Mutational analysis of a nanobody designed against a Mesorhizobium ephedrae toxin-antitoxin protein

The target is the cytotoxic translational repressor of a toxin-antitoxin stability system from Mesorhizobium ephedrae, or possibly one domain of it. The site spans a helical surface and a strand near the N-terminus.

Target sequence: MKEIAYSKAALKALMRMPANTAALIRSKIEQYAREPETLANNVKTLAGMDGVLRLRVGDWRVVFTETGDVVAIIRVAPRGGAYE

Starting binder, a 125-residue nanobody: QVQLVESGGGSVQAGGSLRLSCAASGSISSFFSVGWFRQAPGKEREGVAALIIRLGWTYYANSVKGRFTVSLDNAKNTVYLQMNSLKPEDTALYYCAATTEIGTIFLSPSSYDYWGQGTQVTVSA

Modelled complex:
Amino acid sequence: MKEIAYSKAALKALMRMPANTAALIRSKIEQYAREPETLANNVKTLAGMDGVLRLRVGDWRVVFTETGDVVAIIRVAPRGGAYE
Amino acid sequence: QVQLVESGGGSVQAGGSLRLSCAASGSISSFFSVGWFRQAPGKEREGVAALIIRLGWTYYANSVKGRFTVSLDNAKNTVYLQMNSLKPEDTALYYCAATTEIGTIFLSPSSYDYWGQGTQVTVSA
């Protein structure tokens, strides 16, 4: 399982949402870090941003990068807000 | 001035259990994170477990997953580390640490501003 690092912005967003929503997002991030193929349909590369990916979790988007053994969580935002 | 005081250390045989306590002089719920660290002679201080207070999230070093559990009792203003299935390699001075600032690496000693004096845990073969 790859290491997961959260940015301060991502953590602030997680603290502002309902606890059950934050827990679901955490579980999906960990699922990706462990078994990325199980979430392949939920992951896309962001256009014009080489190396930047987004993971879809319900109405939420997790913007992240992935280098070697690390999944770096950049932003967590509602649909339409993460990269606009 | 935040002060952290650990207690509950001692000697046990391998396979035994201990519960460490970390009491804070101020409100423990005001911290972003509370962590448990340990240091064996001749080794660097390493992260064992952390609790992100406002998220309720827990993190564990791989070496202790499934054996150690961190928890919070707000009414007693205390964080606990339940240590089960103890091994001789768990022998170390255990520290409680806390920070009020949002950190990004929860098991790194550098993320923590306030430290207790430590409580010794010794596990015999």

Numbering is sequential along each chain and follows no antibody scheme. On the target, the strand from E3 to Y6 leads through loop residue S7 to helices bearing K8, L11, K12, L14, M15, A22, R26 and E30. All structures and outcomes here are computed, not measured. Each candidate is made from, and compared with, the best design so far, called the reference.

1. Applied to the starting binder, W57I in CDR2 is predicted to benefit binding. Tryptophan lies against target Y6, L14, A22 and R26, whereas isoleucine reaches only Y6 and R26. Binder T58 and I102 also lose contacts, but binder R54 gains hydrogen bonds to the target backbone at L14, M15 and M17, which may compensate. This candidate becomes the reference.

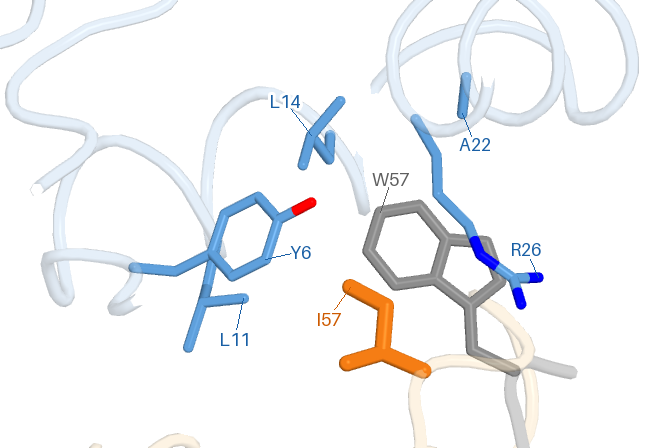
W57I beside target Y6, L14, A22 and R26, with the old side chain gray, the new one orange and target residues blue. Dashes in these pictures mark polar contacts in a single prediction; the text follows the consensus of the predictions, so the two can differ.

2. The binder is changed by T104K in CDR3, and a large predicted impairment follows. Threonine rests against target S7 and K8, while the lysine variant cannot be placed reliably on the target. A long, positive side chain beside target K8 may cause both crowding and repulsion. The reference keeps T104.

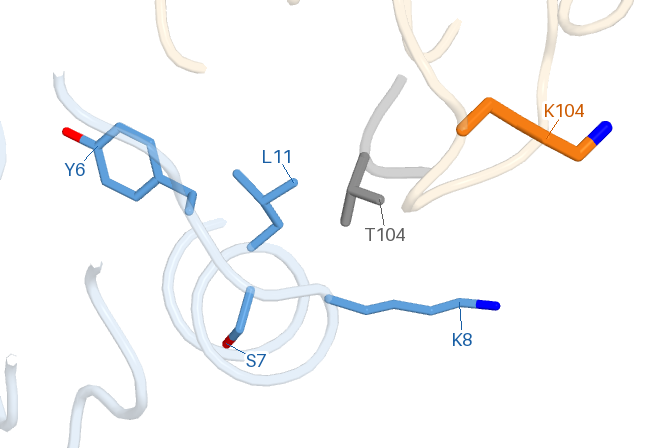
T104K, laid onto the earlier design's pose, near target Y6, S7, K8 and L11.

3. The verdict on I102E in CDR3 is greatly reduced predicted binding. Isoleucine contacts target K12, and with glutamate no dependable binding arrangement emerges. Although the nearby lysines might seem to invite an acid, their hydrocarbon stems, with target L11 and M15, probably form a surface better suited to a nonpolar partner. The mutation is dropped.

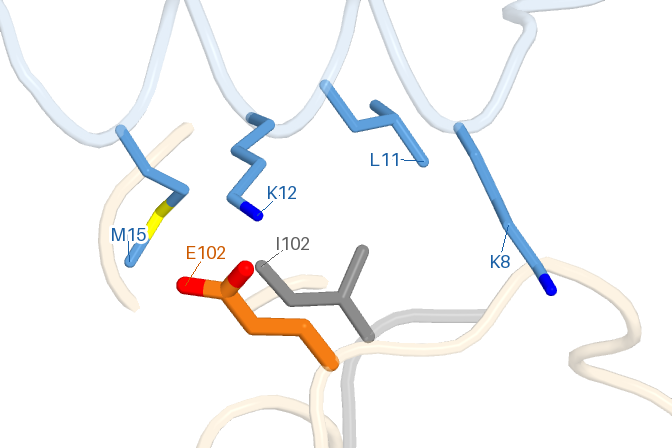
I102E among target K8, L11, K12 and M15.

4. R54Q in CDR2 is predicted to be beneficial for binding. Arginine hydrogen-bonds to the target backbone at L14, M15 and M17; glutamine keeps only the bond to M15 and still lies against that residue. Meanwhile, binder I102 gains contact with target K8 and M15. The shorter, neutral side chain may let the loops settle more favorably, and it is carried forward.

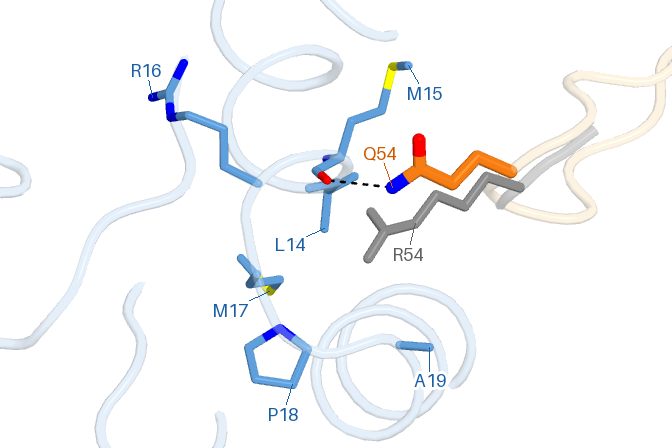
R54Q beside the target segment from L14 to A19.

5. Introducing T104G into CDR3 severely impairs modelled binding. The threonine contacts with target S7 and K8 vanish, and glycine forms no lasting replacement. Binder I102 also loses target K8, although binder F106 gains target L11. In this background, removing the side chain probably leaves the loop less well supported. The reference is unchanged.

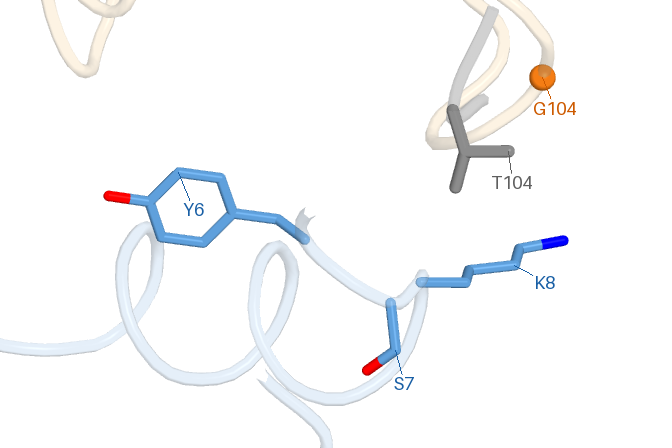
T104G near target Y6, S7 and K8.

6. The computed verdict on Y59F in CDR2 is improved binding. Tyrosine only grazes target I4 and Y6, and phenylalanine grazes I4 alone, so the contacts do not explain the gain. Removing the hydroxyl might lower the cost of shedding water at the edge of the interface. F59 enters the reference.

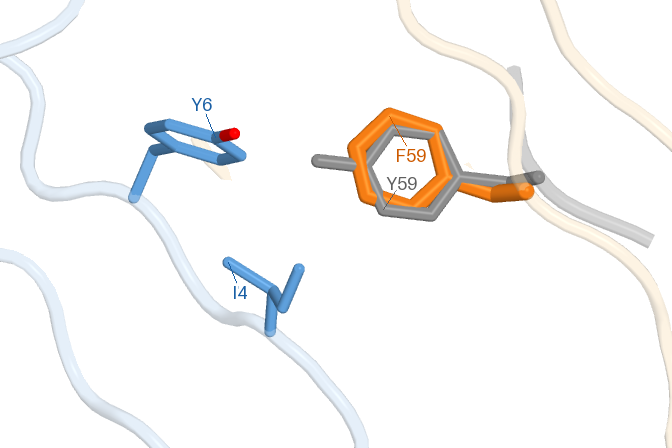
Y59F near target I4 and Y6.

7. Applied to this reference, the reversion I57W is predicted to be neutral for binding. Tryptophan recovers target L14 and A22, and binder F106 gains target L11. Hydrogen bonding to target R26 shifts from the backbone of binder L55 and G56 to that of T58, while binder K65 loses a salt bridge to target E3. The earlier advantage of isoleucine thus appears to depend on the surrounding sequence. The reference keeps I57.

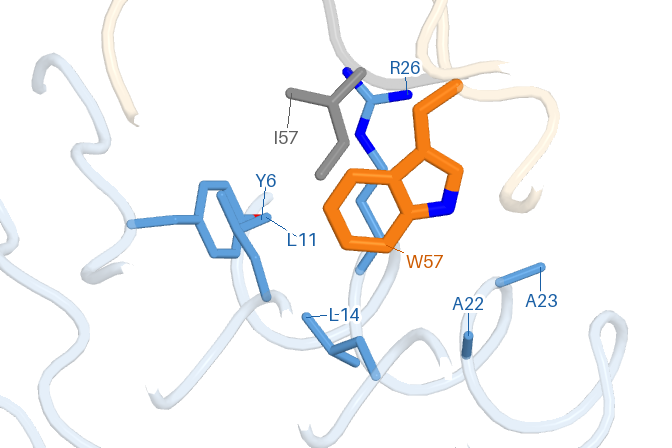
I57W among target Y6, L14, A22 and R26.

8. The binder is changed by F31L+I57W+T104G, one mutation in each CDR, and predicted binding is enhanced. Binder position 31 has no stable target contact before or after. W57 again spans target Y6, L14, A22 and R26, and G104 trades the threonine contacts for a backbone-to-backbone hydrogen bond with target Y6. Binder F32 gains target L11, binder F59 gains target R26, and binder T58 again replaces L55 and G56 in bonding to R26. Binder Q54 loses its hydrogen bond to target M15. Glycine may now let CDR3 approach the strand, but neither T104G nor I57W helps alone and F31L is not isolated, so the gain belongs to the combination. All three are carried forward.

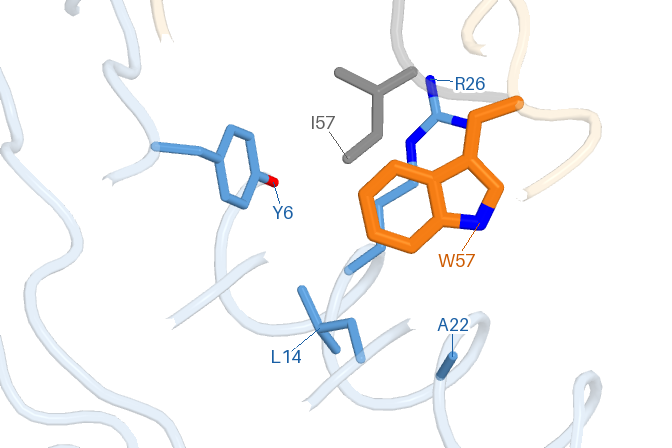
I57W, one of the combined mutations, beside target Y6, L14, A22 and R26.

9. The verdict on F59R in CDR2 is reduced predicted binding. Phenylalanine lies against target R26, whereas arginine merely brushes target M1, R26 and E30. Replacing a nonpolar ring with a positive charge beside R26 is plausibly unfavorable, and no salt bridge to E30 appears in return. F59 stays.

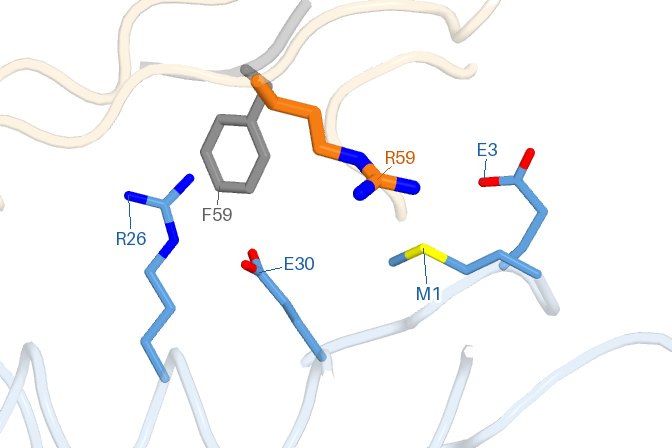
F59R near target M1, E3, R26 and E30.

10. F32Y in CDR1 is predicted to be highly detrimental to binding. Phenylalanine contacts target L11 and M15, but tyrosine holds no consistent contact. The added hydroxyl may be hard to accommodate where the ring meets this nonpolar patch. The candidate is set aside.

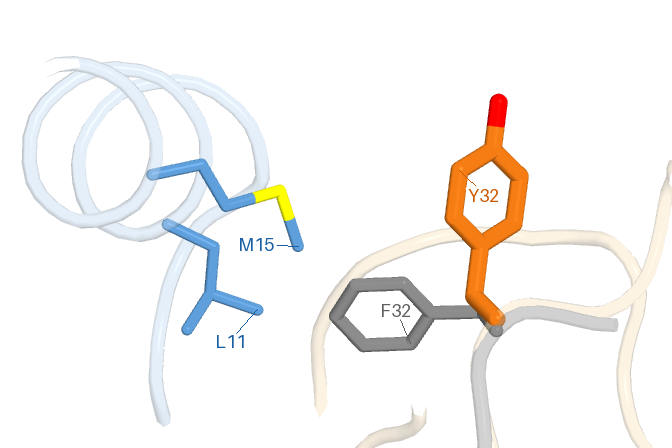
F32Y beside target L11 and M15.

11. Changing the three CDRs by F32Y+F59L+G103L brings a large predicted impairment. In the reference, F32 contacts target L11 and M15, F59 contacts target R26, and G103 skims target Y6, S7, K8 and L11. The variant yields no reliable complex. F32Y is damaging alone and could be sufficient, but the effects of the other two cannot be separated. None is retained.

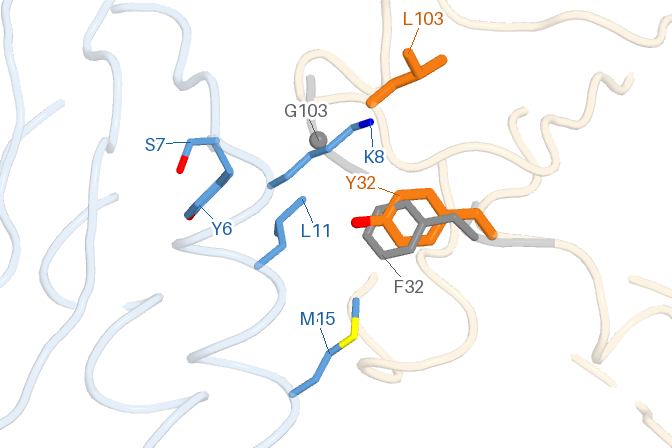
F32Y and G103L near target Y6, S7, K8, L11 and M15.

12. The computed verdict on F59I is essentially unchanged binding. Isoleucine makes only glancing contact with target R26, where phenylalanine sits closely, and binder I102 loses target K12. Together with the tyrosine and arginine results, this suggests that nonpolar character matters more here than an aromatic ring. The reference keeps F59.

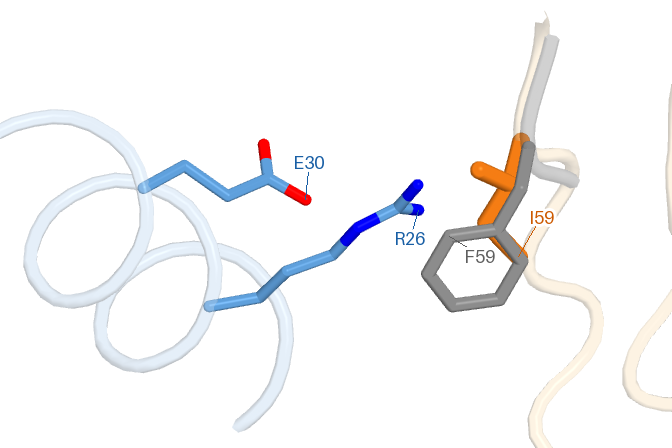
F59I near target R26 and E30.

13. Applied to this binder, W57R in CDR2 is predicted to be strongly detrimental. Tryptophan covers target Y6, L14, A22 and R26, while the arginine variant has no well-defined position on the target. Since isoleucine is accommodated earlier, the likely problem is a positive charge on a largely nonpolar surface next to R26, more than loss of the ring. W57 stays.

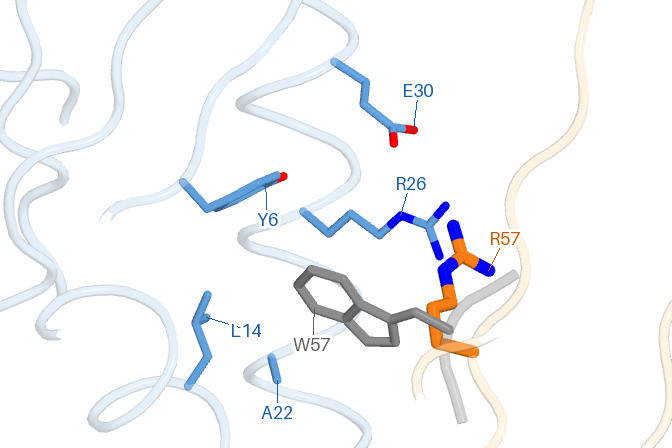
W57R, laid onto the earlier design's pose, near target Y6, L14, A22, R26 and E30.

14. The binder is changed by F32S in CDR1, and an enhancement of modelled binding follows. Serine gives up the phenylalanine contacts with target L11 and M15 and forms no stable ones of its own, but binder I52 now reaches L11. Tyrosine loses the same contacts and fares far worse, so the small size of serine may be what helps, by leaving room for CDR2 against the helix. This candidate becomes the reference.

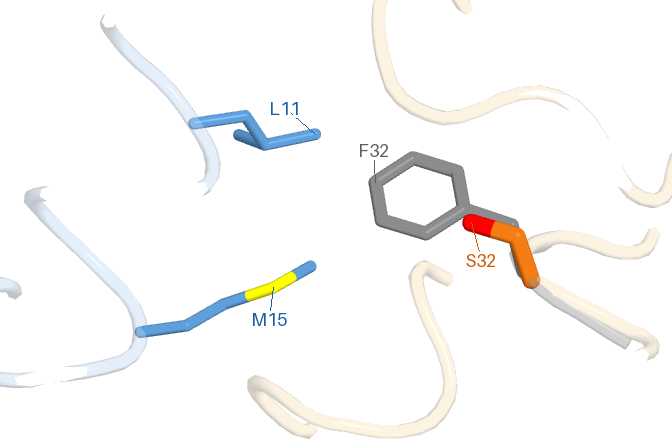
F32S beside target L11 and M15.

15. The verdict on Q54E in CDR2 is little change in predicted binding. Both side chains rest on target M15, although binder I102 loses target K12 in the variant. Their similar shapes probably preserve the local fit, with no evident benefit from the charge. Q54 is retained.

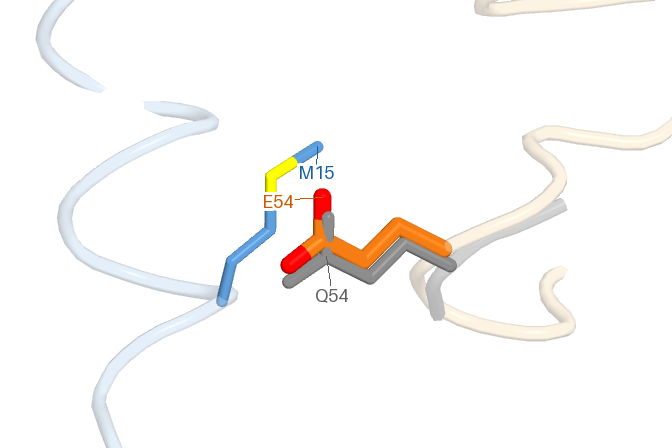
Q54E beside target M15.

16. G103Y in CDR3 is predicted to be very detrimental to binding. Glycine lightly touches target Y6, S7, K8 and L11, whereas tyrosine settles against S7. Binder I52 loses target L11, and binder I102 exchanges target K12 for M15. The ring probably displaces a loop that otherwise passes close to the target. The mutation is dropped.

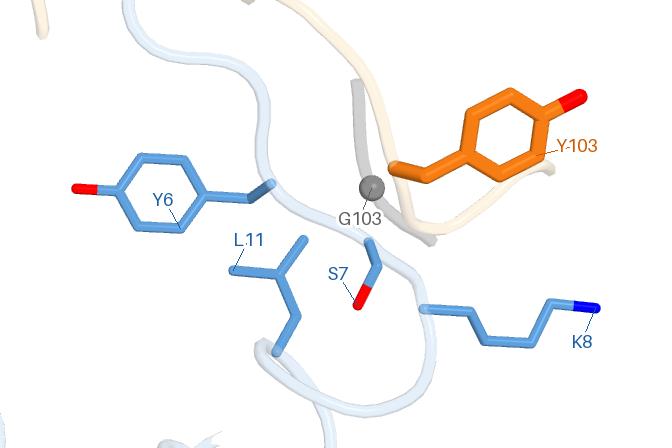
G103Y near target Y6, S7, K8 and L11.

17. Introducing G103W at the same position produces a large predicted impairment. Tryptophan also replaces the light glycine contacts with packing against target S7, and binder I52 again loses target L11. The repeated pattern suggests a lack of room, or a need for backbone angles that glycine adopts most easily. G103 stays.

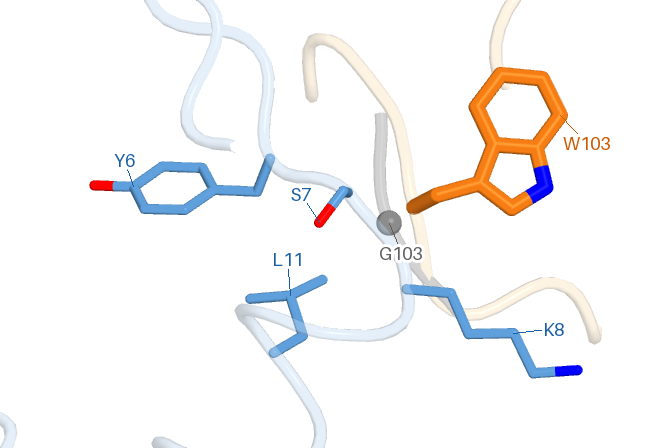
G103W near target Y6, S7, K8 and L11.

18. The computed verdict on L55F in CDR2 is sharply reduced binding. Phenylalanine keeps the leucine contacts with target L14 and M15 and adds L11. However, binder Q54 loses target M15 and binder I102 loses target K12, suggesting that the larger ring disturbs the fit of both loops. The reference keeps L55.

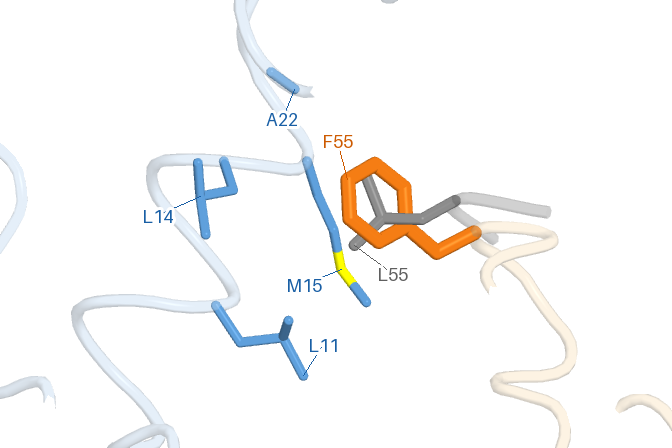
L55F among target L11, L14, M15 and A22.

The best design overall is candidate 14, which differs from the start by F31L+F32S+R54Q+Y59F+T104G, position 57 having returned to tryptophan. It is predicted to bind far better than the starting nanobody, and its interface is modelled with confidence.

Final sequence: QVQLVESGGGSVQAGGSLRLSCAASGSISSLSSVGWFRQAPGKEREGVAALIIQLGWTFYANSVKGRFTVSLDNAKNTVYLQMNSLKPEDTALYYCAATTEIGGIFLSPSSYDYWGQGTQVTVSA

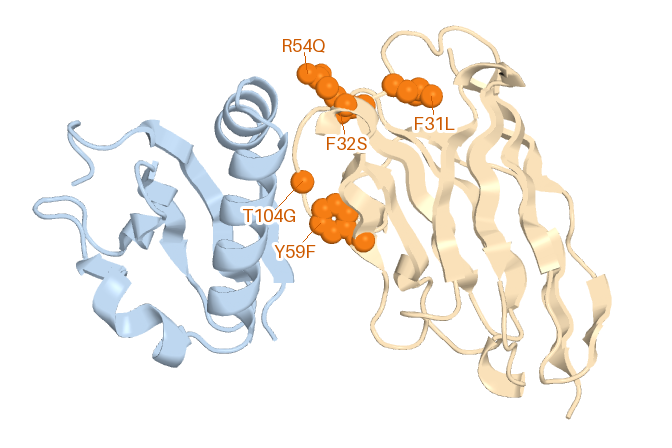
The final complex, with the target pale blue, the binder pale orange and side chains that differ from the start as orange spheres.

The predictions favor a binder that covers the target helices with closely fitted, mostly nonpolar side chains. In CDR2, I52 meets target L11, L55 meets target L14 and M15, and W57 spans target Y6, L14, A22 and R26, with isoleucine a workable alternative at 57 in earlier backgrounds. Target R26 also bonds to the backbone of binder T58 and lies beside binder position 59, where phenylalanine or isoleucine serves. At binder position 54, glutamine is preferred to arginine against target M15, and glutamate does about as well as glutamine.

In CDR3, the favored arrangement places I102 against target K8, L11 and K12, I105 against target E3 and A5, and F106 against target Y6 and L11. Glycine suits binder position 103. Glycine at 104 bonds to the backbone of target Y6, but is favored only when introduced with F31L+I57W. In CDR1, a small serine is preferred at position 32 despite lacking a stable contact. The predictions argue against arginine at binder positions 57 and 59, glutamate at 102 and lysine at 104, and against the added bulk of tyrosine at 32, phenylalanine at 55 or a large aromatic ring at 103.